# Minibinder substitutions against a Prevotellaceae Ryr domain-containing protein

Target sequence: MPLYNIGRLLEKNNLSVSRRYDSTTEDIARLLAKGNQLIAVIDNTQLLHDLAEDTTQPNHAVAISSISIESDEIILFNPYTEEELTTYRLSSFVKAWAQSNHYIIVVNTTDRFIYEPYPICLDDVQLDDDLTELQEAIAENAHEIWAKARTDQGWTYGPERNDQKKETPDMVPYCNLPESEKLYDREMAMQTLKLVKKLGFEIKKKM

Starting binder sequence: MDDKYSVELIYELRPDGSHSVLVIVRDKKGKPRRVRLISAPGEEVAPSTIIFYAEVIIQALEEEEQ

The target was a ryanodine receptor Ryr domain-containing protein from Prevotellaceae. The site centered on a hydrophobic strand surface formed by target Ile39, Ala63, Phe77 and Val107, bordered by a helix carrying Leu9 and Leu10 and by loops carrying His60, Pro79, Tyr80 and Glu83. The 66-residue binder laid its helix across this surface and set its third strand beside the target's Pro79 to Leu85 loop. All structures and binding effects here were computed, not measured.

1. The first candidate had threonine in place of Ser6, a residue on the binder's first strand with no stable target contact. Under this substitution, predicted binding to the target was essentially unaffected, and the starting design remained the incumbent. Threonine did not engage the target either, so its extra methyl group probably had nothing to act on.

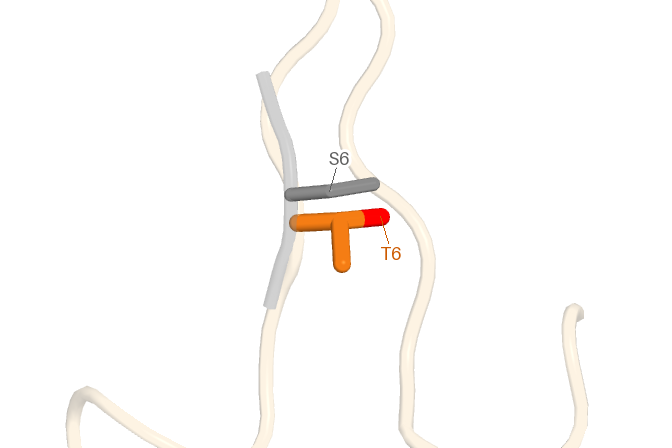
Threonine in place of binder Ser6, with the old side chain gray and the new one orange; target residues, blue in close-ups, were too distant to draw. In every panel, a dashed line is a polar contact in that particular model; the discussion ignores those that don't recur across predictions.

2. Threonine went in place of Glu55, which lay on the binder's helix against target Leu9 and Leu10. Once this substitution was made, the modelled interaction was preserved at about the level of the incumbent, which stayed. Threonine touched both leucines and binder Ile58 reached target Leu9, while losses elsewhere included the backbone hydrogen bond from binder Arg36 to target Glu83. The position apparently did not need a negative charge.

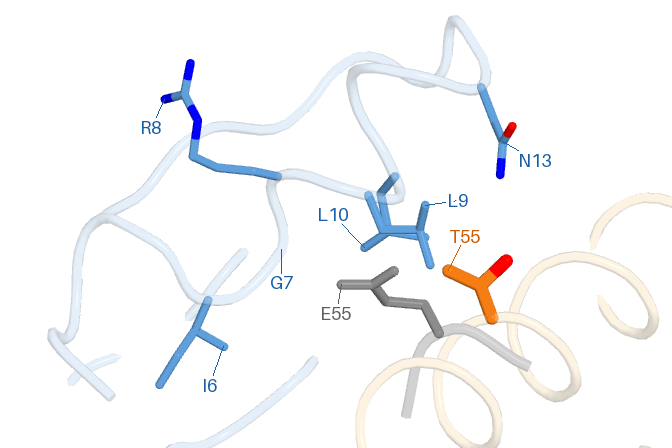
Threonine in place of binder Glu55, shown with target Ile6 through Leu10 and Asn13.

3. This candidate had leucine in place of Arg33, a residue on the binder's third strand that hydrogen-bonded to the backbone of target Pro79 and rested against Tyr80. Predicted binding of the target after this substitution deteriorated. Leucine made no lasting contact, and the strand rearranged: binder Arg34 and Val35 lost their partners, while Arg36 picked up target Phe77, Pro79 and Thr81. A leucine side chain cannot donate a hydrogen bond, which likely cost the strand an anchor.

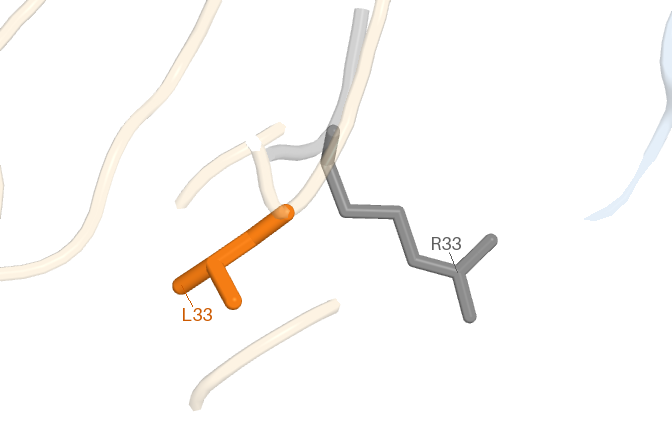
Leucine in place of binder Arg33, with the old binder overlaid on the new pose and no target residue near enough to draw.

4. Serine was tried in place of Glu55, the binder helix residue touching target Leu9 and Leu10. Under this substitution, computed binding was about the same, and the incumbent was retained. Serine reached only Leu10, while binder Gln59 gained a contact with target Met1. Packing against Leu9 from this position therefore seemed dispensable.

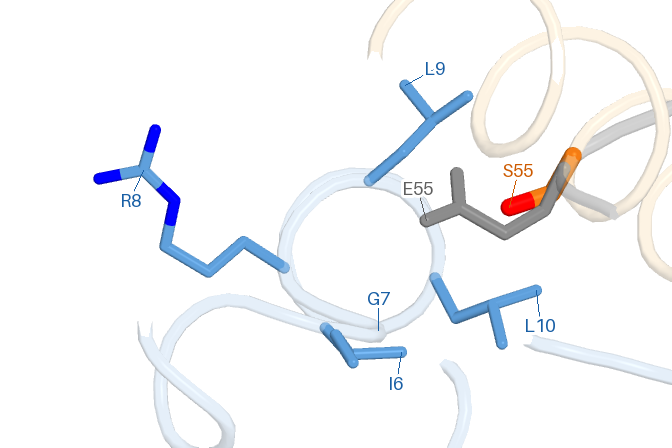
Serine in place of binder Glu55, shown with target Ile6 through Leu10.

5. Methionine in place of binder Glu55 put a flexible, nonpolar side chain where glutamate had met target Leu9 and Leu10. Once it was introduced, the predicted interaction stayed level with the incumbent, which was kept. Methionine touched both leucines and target Asn13, but binder Glu63 lost its hydrogen bonds to target His60 and Ala61. The gains and losses may have cancelled, or this edge of the site may simply have been permissive.

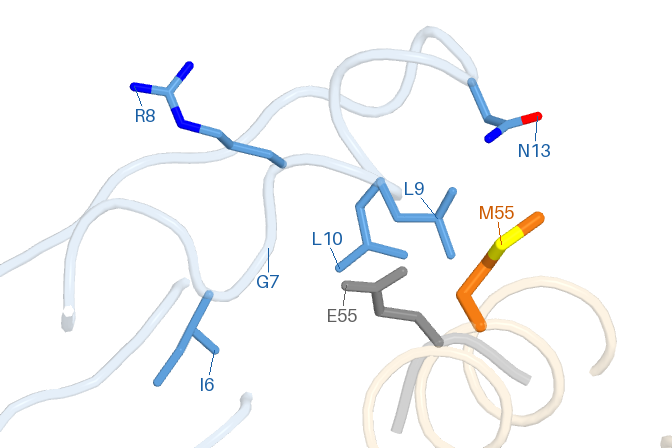
Methionine in place of binder Glu55, with target residues including Leu9, Leu10 and Asn13.

6. Leucine went in place of Thr49, which sat early in the binder's helix, touching target Gln37 and hydrogen-bonding to it. Modelled binding after this substitution remained comparable, and the incumbent stood. Leucine still lay against Gln37 without the hydrogen bond. That bond probably contributed little net benefit, as is common where water can satisfy the same polar groups.

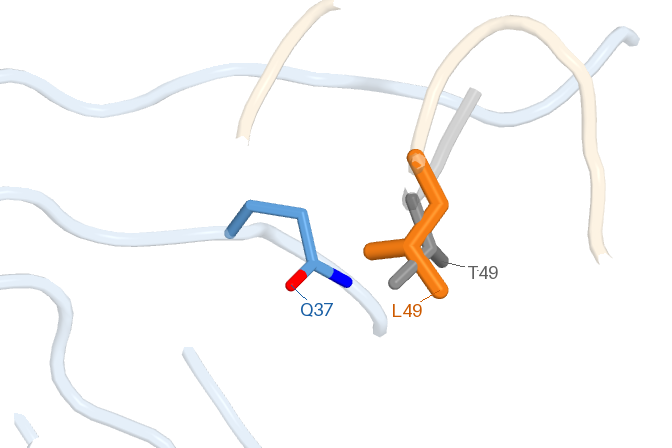
Leucine in place of binder Thr49, beside target Gln37.

7. This candidate had leucine in place of Tyr53, whose ring extended from the binder's helix onto target Ala63, Phe77 and Leu85. Under this substitution, predicted binding was worse. Leucine kept only Phe77, and target Glu83 lost both its salt bridge with binder Arg34 and its backbone hydrogen bond with binder Arg36. Hydrophobic character alone appeared insufficient without the reach and flat face of the ring.

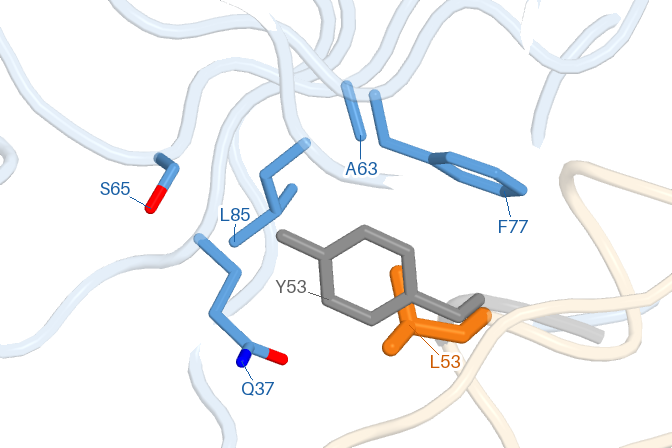
Leucine in place of binder Tyr53, with target Gln37, Ala63, Ser65, Phe77 and Leu85.

8. Valine in place of binder Tyr53 set a short, branched side chain where the ring had covered target Ala63, Phe77 and Leu85. Once this substitution was made, the computed interaction was undermined. Valine also touched only Phe77, and the backbone bond between binder Arg36 and target Glu83 again disappeared. As with leucine, the likely cause was incomplete coverage of the hydrophobic patch.

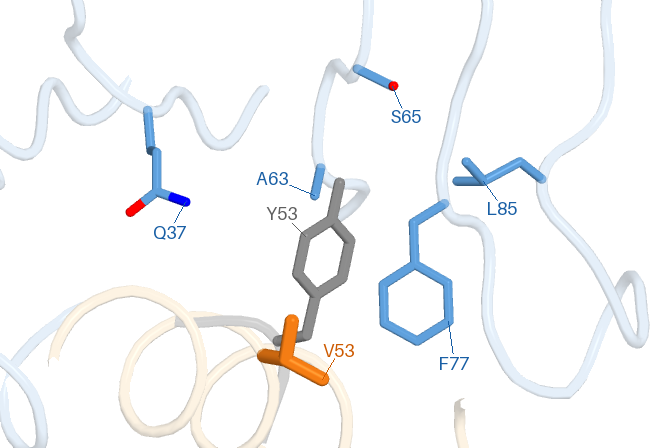
Valine in place of binder Tyr53, with target residues including Ala63, Phe77 and Leu85.

9. Lysine went in place of Arg34, which reached from the binder's third strand to lie against target Glu83 and form a salt bridge with it. Predicted binding after this substitution remained comparable, so the incumbent was unchanged. Lysine kept the contact and the positive charge but did not form the bridge, suggesting that this ion pair mattered little.

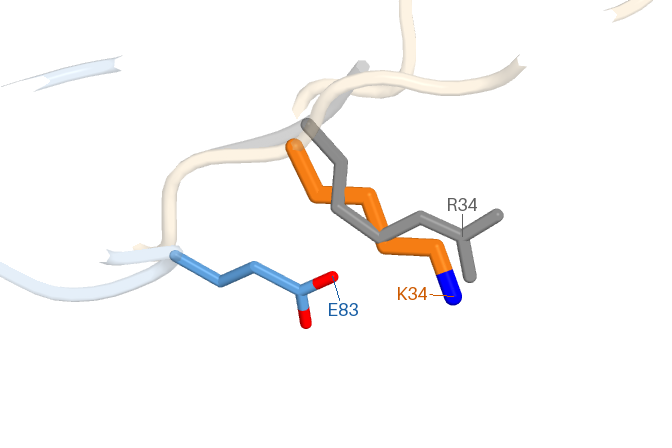
Lysine in place of binder Arg34, beside target Glu83.

10. Isoleucine was tried in place of Val56, a binder helix residue nestled among target Ile39, Ala63, Phe77 and Pro79. Under this substitution, modelled binding was worse. Isoleucine touched the same residues, and binder Arg33 gained a hydrogen bond to the backbone of target Tyr80, so the contacts did not explain the result. One possibility was that the added carbon crowded an already snug fit.

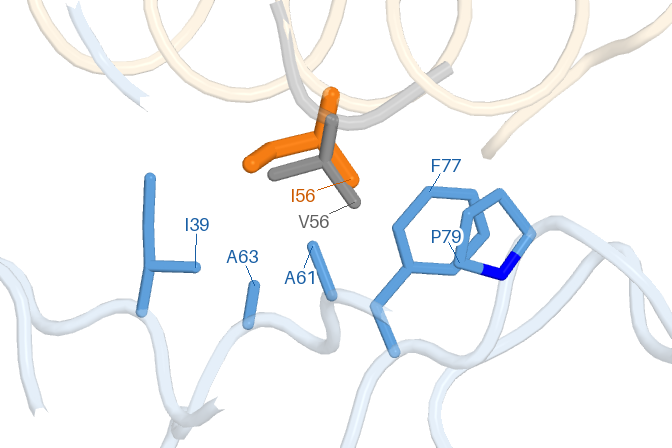
Isoleucine in place of binder Val56, among target Ile39, Ala61, Ala63, Phe77 and Pro79.

11. This candidate had valine in place of Arg34, the binder strand residue paired by charge with target Glu83. Once this substitution was made, the predicted interaction was preserved, and the incumbent stayed. Valine still touched Glu83, and binder Glu62 gained a contact with target Met1. Together with the lysine result, this suggested that the position required neither a salt bridge nor a positive charge.

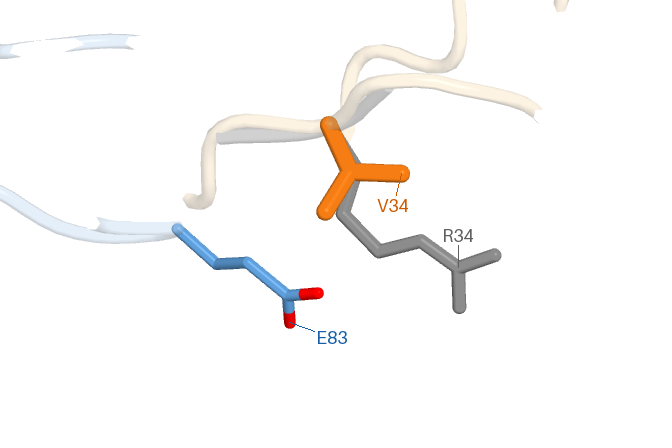
Valine in place of binder Arg34, beside target Glu83.

12. Tyrosine went in place of Val35, which touched target Phe77 from the binder's third strand. Computed binding after this substitution remained comparable, and it was not carried forward. The ring reached target Phe77, Glu83 and Leu85, and binder Ser48 and Glu55 gained contacts. However, binder Tyr53 lost target Leu85, and binder Arg36 lost its backbone bond to target Glu83. The larger residue seemed to trade some interactions for others.

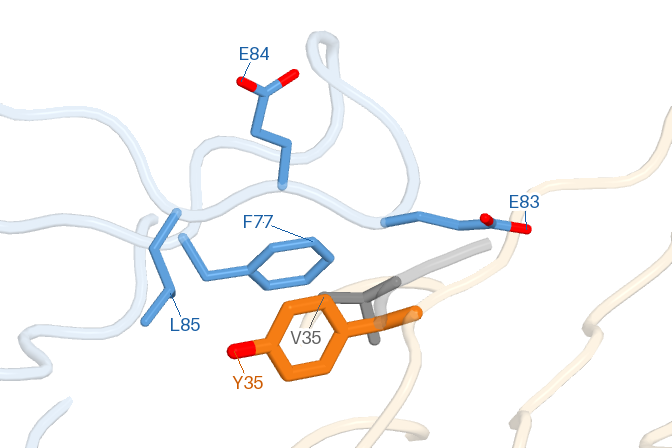
Tyrosine in place of binder Val35, with target Phe77, Glu83, Glu84 and Leu85.

13. Valine was tried in place of binder Arg33, which bonded to the backbone of target Pro79 and leaned on Tyr80. Under this substitution, predicted binding was worse. Valine found no stable partner, and binder Arg34 and Val35 again lost target Glu83 and Phe77, while binder Arg36 took up a bond to Pro79. Valine generally suits strands, so the resemblance to the leucine candidate pointed to the missing long, charged hydrogen-bond donor.

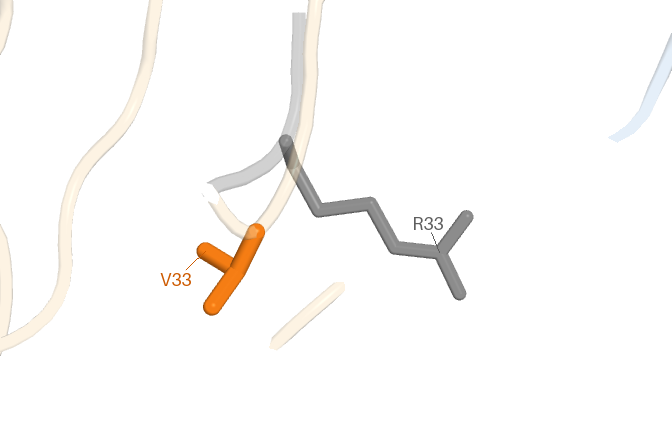
Valine in place of binder Arg33, with the old binder overlaid on the new pose and no target residue near enough to draw.

14. This candidate had phenylalanine in place of Ala60, a small binder helix residue touching target Pro79. Once this substitution was made, the modelled interaction held at about the level of the incumbent, which was retained. The ring contacted target His60, Pro79 and Tyr80, while the backbone bond from binder Arg36 to target Glu83 was lost. There appeared to be room for bulk here, but no net reward for it.

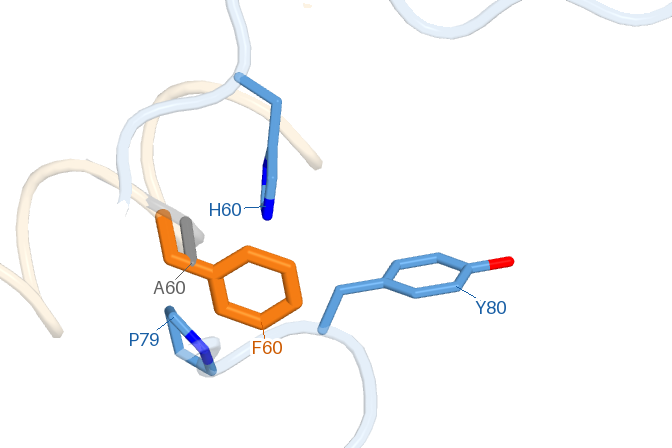
Phenylalanine in place of binder Ala60, with target His60, Pro79 and Tyr80.

15. Lysine went in place of Glu63, which hydrogen-bonded from late in the binder's helix to target His60 and the backbone of Ala61. Predicted binding after this substitution improved, and the candidate became the incumbent. Lysine bonded to the backbone of target Pro58 and lay along Asn59 and His60. Elsewhere, binder Glu55 gained contact with target Gly7 and a bond to the Leu9 backbone, and binder Val56 reached target Val62. An amine on a long chain suits a backbone carbonyl, and this new attachment may have seated the helix better.

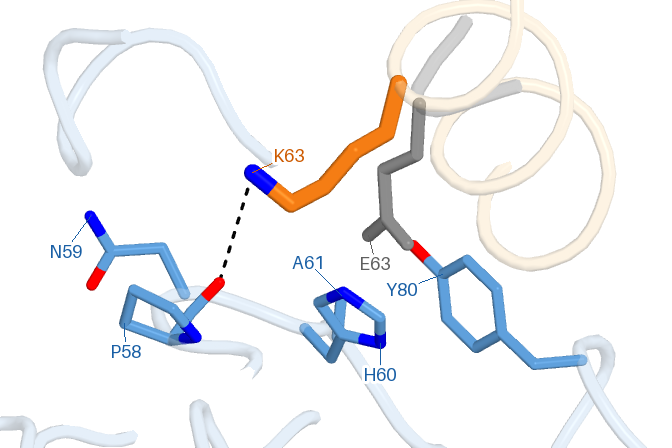
Lysine in place of binder Glu63, with target Pro58, Asn59, His60, Ala61 and Tyr80.

16. With binder Lys63 retained, lysine was tried in place of Arg33, which in this incumbent touched target Pro79 and hydrogen-bonded to its backbone. Under this substitution, computed binding was better, and the candidate became the incumbent. Lysine kept the hydrogen bond, unlike leucine or valine, but no longer packed against the proline. The retained charge and donor probably explained why it was tolerated, although the contacts did not show why it surpassed arginine.

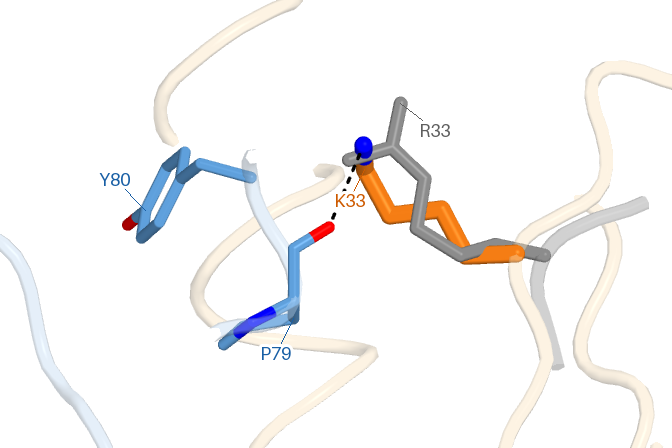
Lysine in place of binder Arg33, with target Pro79 and Tyr80.

17. In the binder carrying both new lysines, proline went in place of Tyr53, which still covered target Ala63, Phe77 and Leu85. Once this substitution was made, the predicted interaction was severely undermined. The binder could not be placed reliably on the target, so no new contacts could be assigned. Proline lacks the backbone amide hydrogen that a helix needs, and it probably distorted the helix as well as removing the aromatic ring.

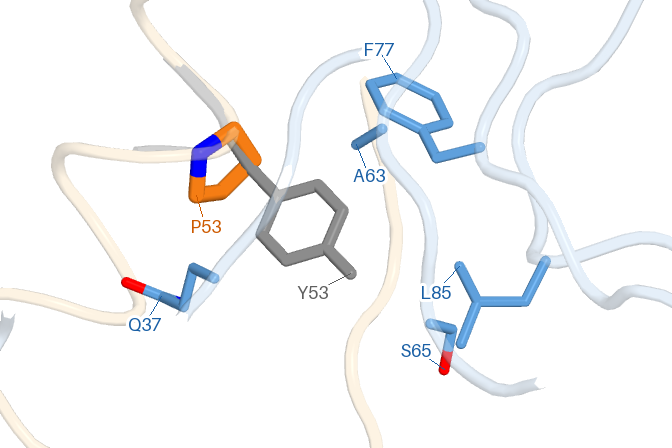
Proline in place of binder Tyr53, with target Gln37, Ala63, Ser65, Phe77 and Leu85.

The best design overall was candidate 16, with lysine in place of both Arg33 and Glu63. Its predicted binding was far better than that of the starting design, and its interface was modelled with confidence.

Final binder sequence: MDDKYSVELIYELRPDGSHSVLVIVRDKKGKPKRVRLISAPGEEVAPSTIIFYAEVIIQALEKEEQ

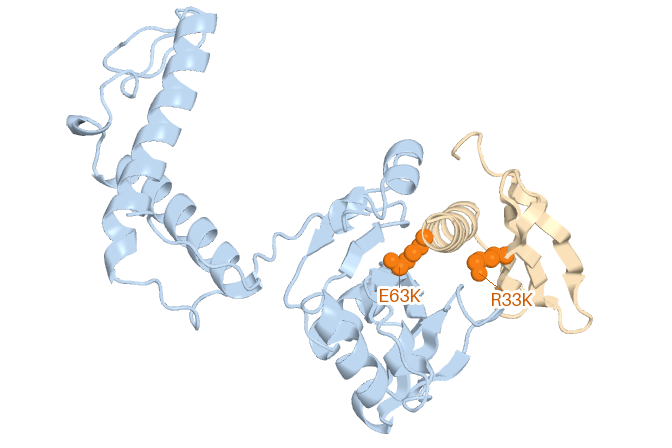
The whole final complex, with the target pale blue, the binder pale orange, and the substituted binder side chains Lys33 and Lys63 as orange spheres.

For this target, the predictions favored a binder helix with a closely fitted hydrophobic face. Binder Tyr53, spanning target Ala63, Phe77 and Leu85, was preferred to smaller aliphatic residues, and Val56 was preferred to the slightly larger isoleucine. Binder Phe52 packed broadly, including against target Ile39 and Val107, but its importance was never tested by substitution. Beside this core, the predictions favored long, positively charged donors that reached the backbone of target loops: binder Lys33 at Pro79 and binder Lys63 at Pro58.

Binder positions 6, 34, 35, 49, 55 and 60 tolerated the substitutions tried on the starting design, and extra contacts there brought no clear predicted gain. The choices to avoid, according to the predictions, were nonpolar residues such as leucine or valine at position 33, smaller aliphatic residues at 53, added bulk at 56 and, above all, proline at 53 within the binding helix.